The target was small ribosomal subunit protein bS6, from the Terrabacteria group.

Target sequence: MTKYEILYIIRPNIEEEAKKALVERFDSILTDNGAANLESKDWETRKLAYEIQDFREGIYHIVTLEAATDSEALSEFDRLAKINGDILRHMITKVEA

Starting binder sequence: NRKEKYIRKLKEKLEEYERLLERFEEKLDEDDADDEERELISEYEFYVTVFLYLLSRAEEYSIRQLKHRANVLEMKISKAARKLQ

Backbone model:
Amino acid sequence: MTKYEILYIIRPNIEEEAKKALVERFDSILTDNGAANLESKDWETRKLAYEIQDFREGIYHIVTLEAATDSEALSEFDRLAKINGDILRHMITKVEA
Amino acid sequence: NRKEKYIRKLKEKLEEYERLLERFEEKLDEDDADDEERELISEYEFYVTVFLYLLSRAEEYSIRQLKHRANVLEMKISKAARKLQ
């Protein structure tokens, strides 16, 4: 089991119930495909902490999980996130070097 | 201590990334960016924001973990910036 972290941005003009459903759906994609010890939370916000320019804001969501290197959790997340119009960006990072 | 020195270096890099972001924002404000450039600026902002998140959690990582994660982000940030310049 390897520890991973996923950050993804949800578009800012999404309705709250649709956002909740989106987060729950993508959490389930991970757990249904072998992820364990899932922690899923909004980090919030948006702009850089140093208050520089008013760029595109978005809802930043953070997921930490554990998965086997051969599990389909990460590849399925990546595939579905790429085609979901409400997810603007995502990055999957292995926590260990 | 080594970790504190490294974190200070990362904060300096963040400041540099933010200054460059400001220049990219000026391009957007002037309506002087095509769709591809807008996408690249959005990518750049995303990676800088992830870099900020990493720094906000820096105490939770060993220096090895921090270096690994920062190096990945620096590479992505630099790649996007080169395409915009």

All structures and effects described here were predicted by computation, and none was measured in an experiment.

The first trial changed Tyr47 to His in the binder's second helix, and the model suggested that the binder might well bind just as before. The tyrosine had rested against the target's Met91, which the smaller histidine only grazed, so that contact seemed to matter little. The starting design remained the reference, the best design so far and the basis for the next substitution.

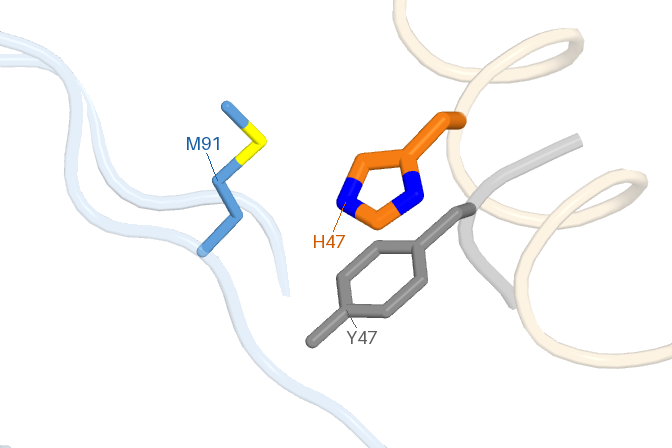
Tyr47 to His beside the target's Met91, with the old side chain in gray, the new one in orange and target residues in blue. Here and below, any dashes link polar atoms that lie close in one sampled model; some don't hold up in repeat predictions, and the text doesn't count them.

The next trial, Phe46 to Leu, gave weaker predicted binding than the reference. From the second helix, the phenylalanine had reached Ile9, Tyr60, Arg89, His90 and Met91 on the target's strands. Leucine retained only Met91, and the binder's Tyr53 and Arg69 also lost some packing. A broad, flat ring apparently covered this patch in a way that a shorter, branched side chain could not.

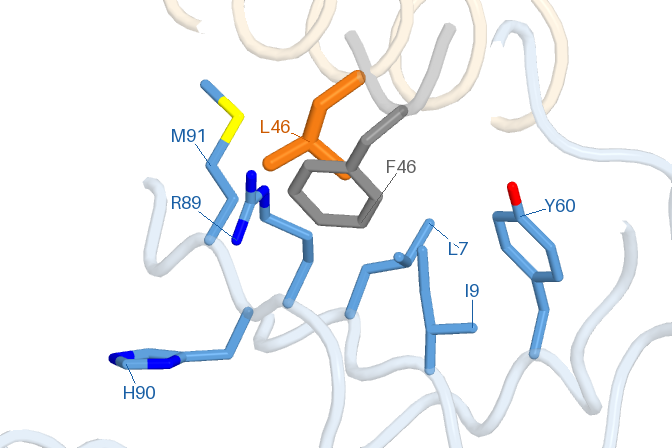
Phe46 to Leu among the target's Leu7, Ile9, Tyr60, Arg89, His90 and Met91.

When Glu39 to Asn and Ser42 to Trp were made together, the binder was predicted to bind worse. Both second-helix residues had engaged the target's Arg89, the glutamate through a salt bridge and a backbone hydrogen bond, the serine through a hydrogen bond. Neutral asparagine kept a hydrogen bond but no charge pairing, while tryptophan hardly reached the arginine. Either loss could have been responsible.

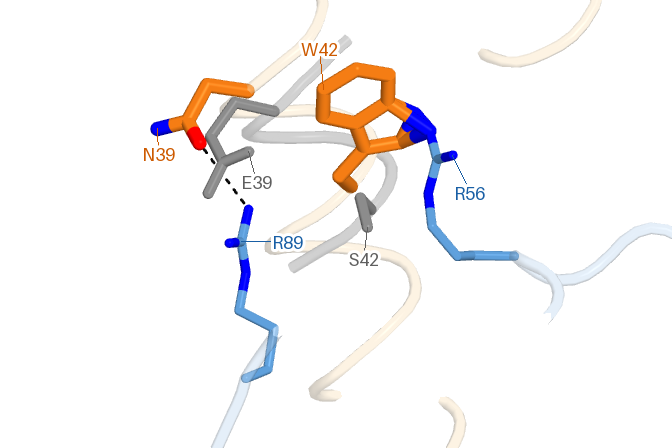
Glu39 to Asn and Ser42 to Trp near the target's Arg56 and Arg89.

With Leu28 to Tyr in a loop and Arg69 to Lys in the third helix, the binder was expected to hold the target much as before. Lysine preserved the salt bridge to the target's Glu5 and replaced packing on Thr93 with a hydrogen bond. Residue 28, previously without a steady contact, gained a backbone hydrogen bond to the target's Tyr50, but the binder's Ser42 lost its bond to Arg89. The pair was not retained.

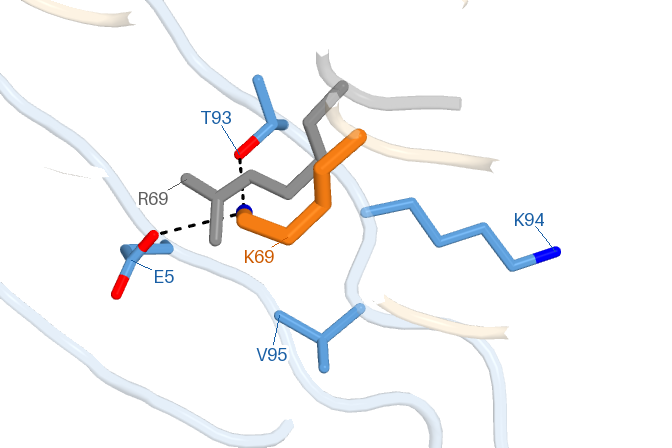
Arg69 to Lys with the target's Glu5, Thr93, Lys94 and Val95.

Phe24 to Tyr and Glu25 to Leu, both in the first helix, proved equivalent to the reference in the prediction. Neither ring at position 24 made steady contact with the target. The leucine found new packing against the target's Ile52 and Arg56, and the binder's Glu45 formed a salt bridge with that arginine. The contacts did not reveal why these additions brought no gain.

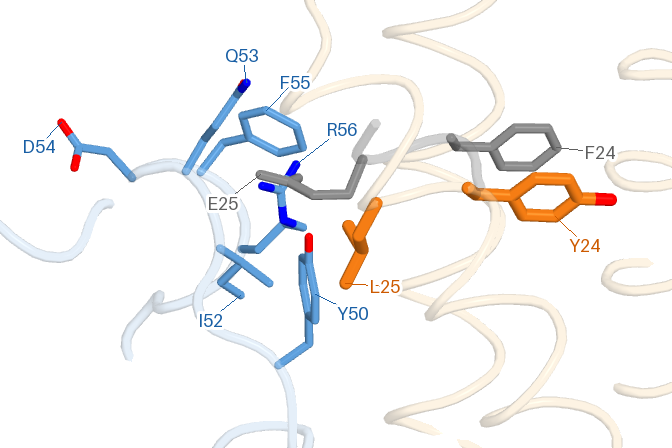
Phe24 to Tyr and Glu25 to Leu beside the target's stretch from Tyr50 to Arg56.

When Leu28 to His, Glu39 to Asp, Glu43 to Trp and Leu52 to Met were combined, the binder was predicted to bind better. His28 made a backbone hydrogen bond to the target's Tyr50, on which the binder's Ile41 now packed. Asp39 kept the salt bridge to the target's Arg89, and the new tryptophan lay against that arginine, which Glu43 had scarcely touched. Met52, further along the second helix, packed on the target's Arg46, whereas leucine had met the target's Trp43.

An indole ring offers an arginine a broad surface to lie on, which may have helped, although this trial could not apportion the credit. All four substitutions entered the new reference.

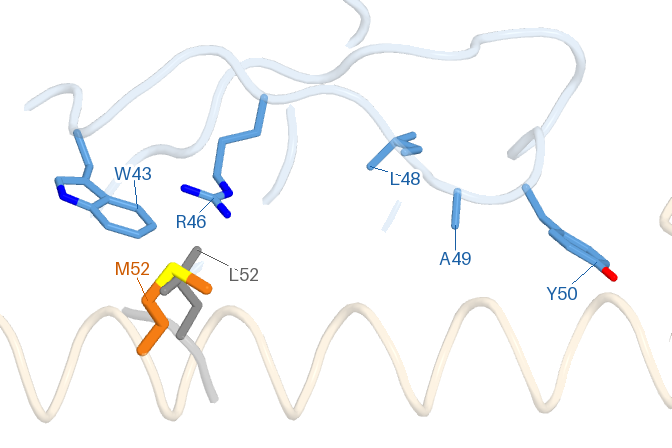
Leu52 to Met with the target's Trp43, Arg46, Leu48, Ala49 and Tyr50.

With Val50 to Phe, the model indicated that the binder might well bind more avidly. Valine, in the second helix, had touched the target's Leu7 and Met91; phenylalanine kept both and extended to Thr93. The binder's Tyr53 gave up its contact with Leu7, while Gln65 gained one with the target's Val95. The larger ring probably filled space over the strands that valine had left open. This design became the reference.

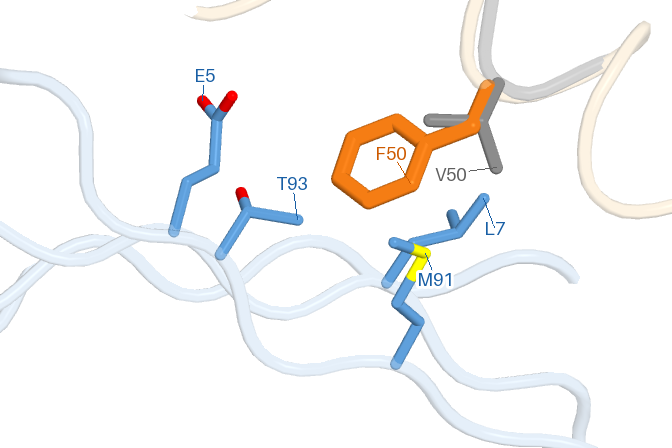
Val50 to Phe against the target's Glu5, Leu7, Met91 and Thr93.

Met52 to Ile was computed to be equivalent to the reference. The side chain exchanged packing on the target's Arg46 for packing on the target's Trp43, the partner that leucine had used. Either nonpolar contact seemed to serve, and methionine stayed.

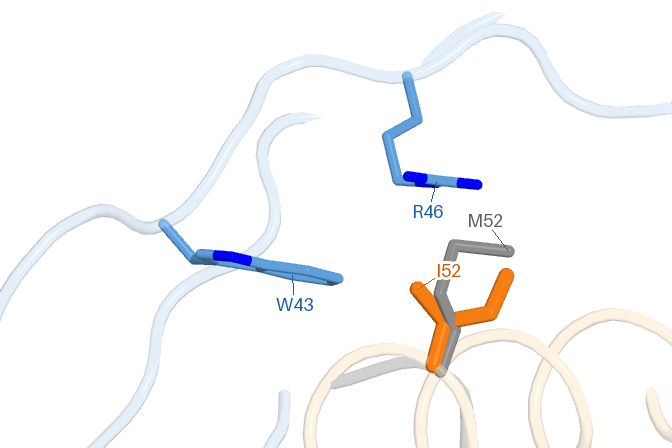
Met52 to Ile near the target's Trp43 and Arg46.

When Ser42 to Asp, Phe50 to Tyr, Tyr53 to Phe and Tyr61 to Leu were made, predicted binding worsened. Asp42 formed salt bridges with the target's Arg56 and Arg89, and the new tyrosine hydrogen-bonded to Glu5 but lost Thr93. Phe53 kept only the target's Trp43, giving up Glu5 and Ile62. In the binder's loop, Leu61 replaced neither the hydrogen bond to Glu5 nor the packing on Val95. The binder also shifted, and its His28 and Glu30 let go of the target's Tyr50. The new polar contacts apparently did not compensate for these losses.

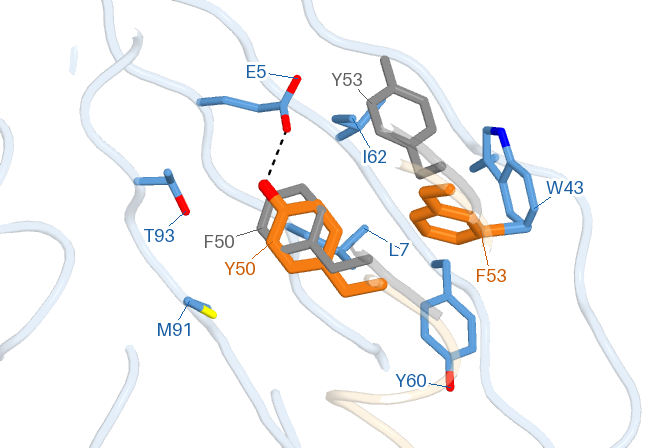
Phe50 to Tyr and Tyr53 to Phe with the target's Glu5, Leu7, Trp43, Ile62, Met91 and Thr93.

With His28 to Met, Thr49 to Phe, Gln65 to Trp and His68 to Met, the binder was expected to bind far less avidly. Thr49, in the second helix, had fitted against the target's Trp43, Arg46 and Tyr60, but phenylalanine touched only Tyr60. In the third helix, Trp65 lay on the target's Glu96 instead of Val95, and Met68 lost the histidine's hold on Glu96 and Ala97. Met28 made no steady contact, and Glu30 lost the target's Tyr50 and Glu51 as the binder moved. Bulk at position 49 may have forced that movement, but it was not tested alone.

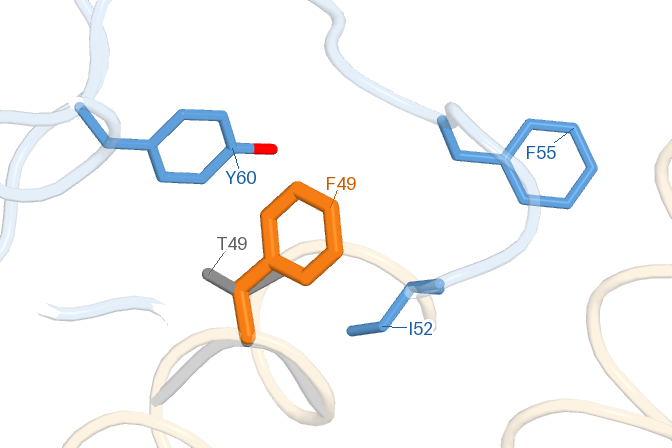
Thr49 to Phe near the target's Ile52, Phe55 and Tyr60, with the old binder laid onto the new pose.

Phe46 to Leu, now paired with Ser56 to Ala, came out far weaker than the reference in the calculation. Leucine touched the target's Leu7 and Ile9 but abandoned Tyr60, Arg89, His90 and Met91. Ser56, also in the second helix, had only brushed the target's Trp43, and alanine made no steady contact. Since Phe46 to Leu had already been unfavorable alone, the missing ring was the likelier cause.

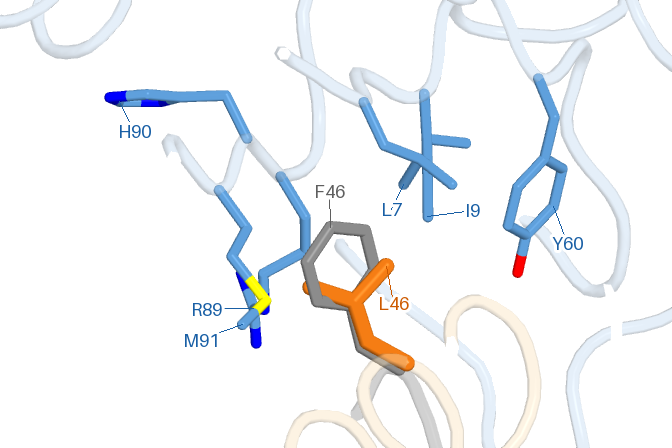
Phe46 to Leu with the target's Leu7, Ile9, Tyr60, Arg89, His90 and Met91.

When Glu25 to Val and Glu45 to Asp were made, the binder was predicted to bind better. Glu25 had by then been packing on Ala49 and Tyr50 in a target loop, which valine only skimmed. Asp45, in the second helix, kept both the hydrogen bond to the backbone of Ala49 and the packing on it, but no longer touched the target's Leu48. The binder's His28 and Glu30 also lost hydrogen bonds to this loop. A shorter acid has less freedom to surrender on binding, but the contacts themselves did not explain the gain. Both substitutions were carried into the reference.

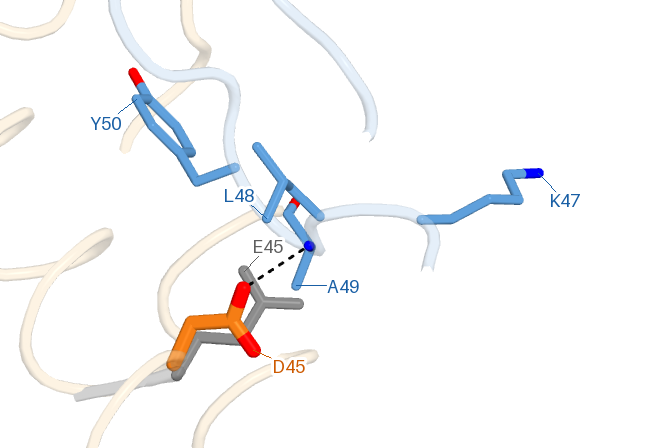
Glu45 to Asp beside the target's Lys47, Leu48, Ala49 and Tyr50.

With Asp39 to Glu, a return to the original residue, the modelled binding was about as before. Both acids formed the salt bridge to the target's Arg89, although the binder's Ser42 lost its hydrogen bond to that residue. Chain length seemed unimportant so long as the charge was present, and aspartate was kept.

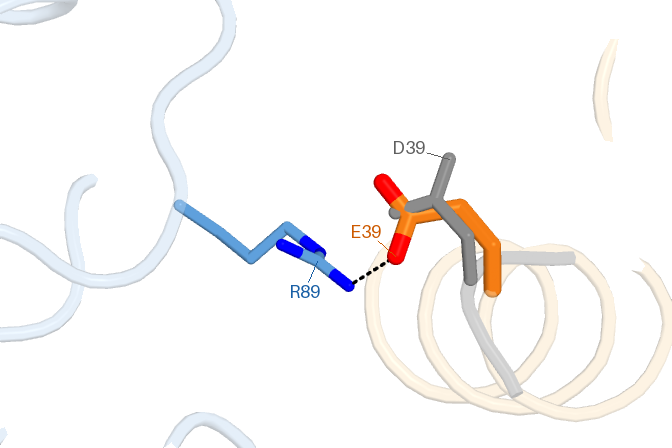
Asp39 to Glu facing the target's Arg89.

The combination of Trp43 to Glu, Asp45 to Glu, Phe50 to Met and Arg69 to Leu was predicted to be far weaker than the reference. Glu43 made little contact with the target's Arg89, and Met50 held Leu7 and Met91 but not Glu5 or Thr93. Leu69 still packed on the target's Val95 but could form no salt bridge with Glu5. Glu45 regained the target's Leu48, and a few contacts appeared elsewhere. The loss of two aromatic rings and a charge pair plausibly outweighed these gains.

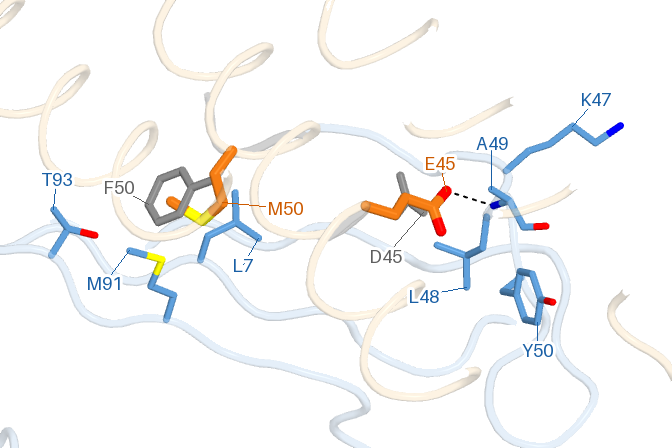
Phe50 to Met and Asp45 to Glu with the target's Leu7, Leu48, Ala49, Met91 and Thr93.

When Glu30 to Tyr was made in the binder's loop, the binder was computed to bind about equally well. Glutamate had packed on the target's Tyr50 and paired with Arg56, but lay near the like charge of Glu51. Tyrosine packed on both Tyr50 and Glu51 and hydrogen-bonded to Asp54. Relief from repulsion and the new contacts may have roughly offset the lost salt bridge, and the reference stood.

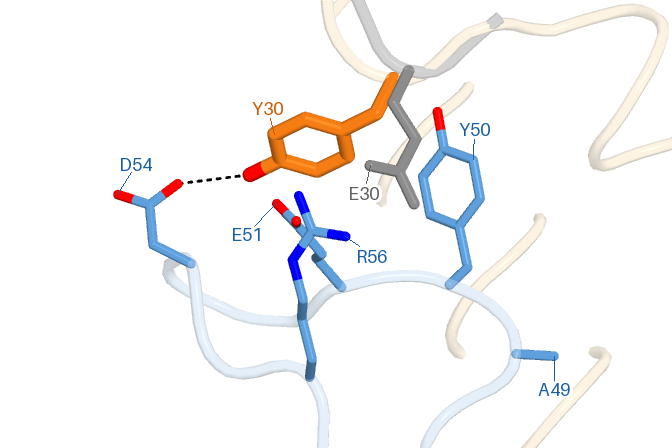
Glu30 to Tyr with the target's Ala49, Tyr50, Glu51, Asp54 and Arg56.

With Arg38 to Lys, Trp43 to Glu, Thr49 to Val and Tyr61 to Lys, the model suggested far less avid binding. Lys38, in the second helix, stayed on the target's Tyr50 and added a salt bridge to Glu51. Lys61 paired with the target's Glu5, as the tyrosine had through a hydrogen bond, but lost Val95. Val49 lost the target's Arg46, and Glu43 again scarcely met Arg89. No single cause was isolated, but the two new salt bridges, probably exposed to competing water, did not rescue the design.

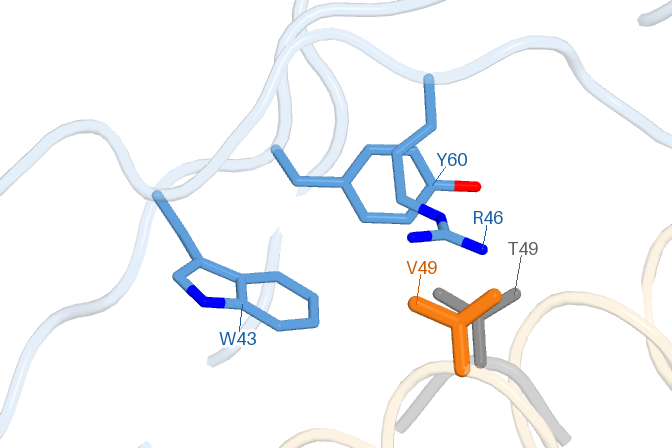
Thr49 to Val against the target's Trp43, Arg46 and Tyr60.

Leu21 to Phe, Phe50 to Glu, Arg57 to Lys and Arg69 to Glu together were far weaker than the reference in the prediction. No reliable placement of the binder emerged, so only the former contacts offered clues. Leu21, in the first helix, had packed on the target's Ala49, and Arg57, in the second, had sat near the like charge of Lys41. Phe50 had covered the target's Leu7 and Met91, and both it and Arg69 had touched Glu5. Putting two acids beside that glutamate, one of them over a nonpolar patch, could well have disrupted the interface.

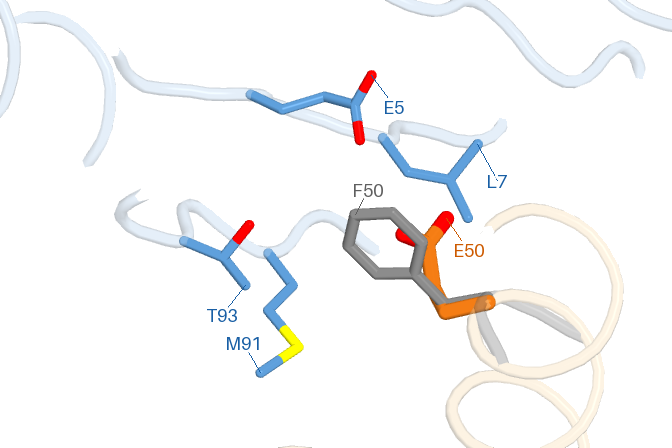
Phe50 to Glu near the target's Glu5, Leu7, Met91 and Thr93, with the variant laid onto the earlier design's pose.

When His28 to Leu and Phe51 to Ile were made, the binder was expected to bind about equally well. Leucine packed on the target's Tyr50, which histidine had by then been only grazing. Position 51, in the second helix, had no steady target contact with either residue. The binder's Tyr53 picked up the target's Glu5 as Phe50 released it. These looked like minor exchanges, and neither substitution was adopted.

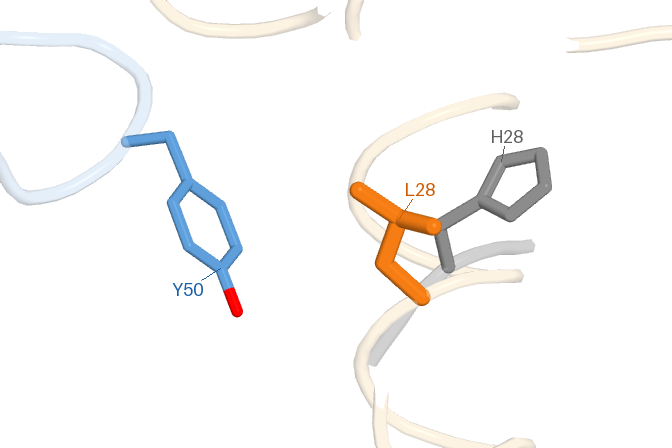
His28 to Leu beside the target's Tyr50.

With Trp43 to Lys, the binder was predicted to bind less avidly. Lysine hardly touched the target's Arg89, on which the tryptophan had packed, and small gains at the binder's His28 and Phe46 did not compensate. Charge repulsion may have contributed, but glutamate had also failed to engage the arginine from here, so the ring's surface was the more consistent explanation.

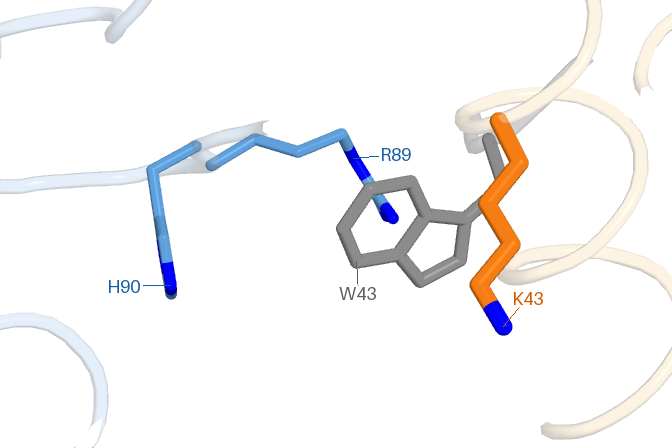
Trp43 to Lys near the target's Arg89 and His90.

The best design was therefore the reference established by Glu25 to Val and Glu45 to Asp, and its predicted binding was far better than that of the start, with a confidently modelled interface. It also carried Leu28 to His, Glu39 to Asp, Glu43 to Trp, Val50 to Phe and Leu52 to Met.

Final binder sequence: NRKEKYIRKLKEKLEEYERLLERFVEKHDEDDADDEERDLISWYDFYVTFFMYLLSRAEEYSIRQLKHRANVLEMKISKAARKLQ

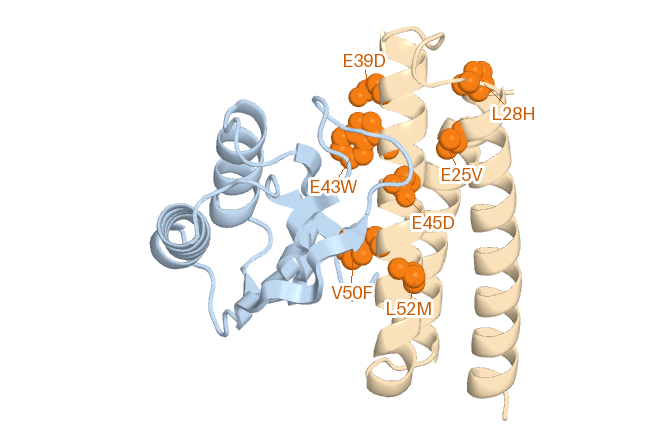
The whole final complex, with the target in pale blue, the binder in pale orange and side chains that differ from the start as orange spheres.

The predictions favored, above all, aromatic residues along the binder's second helix, each of three supported by a single substitution. Phe46 and Phe50 covered the target's strands around Leu7, Ile9 and Met91, and the binder's Trp43 lay against the target's Arg89. That arginine was also served by an acid of either length at binder position 39, with a small serine at 42.

On the less direct evidence of combined substitutions, the predictions favored Thr49 and Tyr53 against the target's Trp43, Tyr61 and a positive residue at 69 near its Glu5, and Gln65 and His68 along its tail. Val25 with Asp45 suited the target's loop around Ala49, while binder positions 28, 30, 47 and 52 tolerated the alternatives tried in otherwise similar designs. The changes to avoid were the loss of a ring at binder position 43, 46 or 50 and, more tentatively, bulk at 42 or 49, acids facing the target's Glu5, and new salt bridges gained at the expense of packing.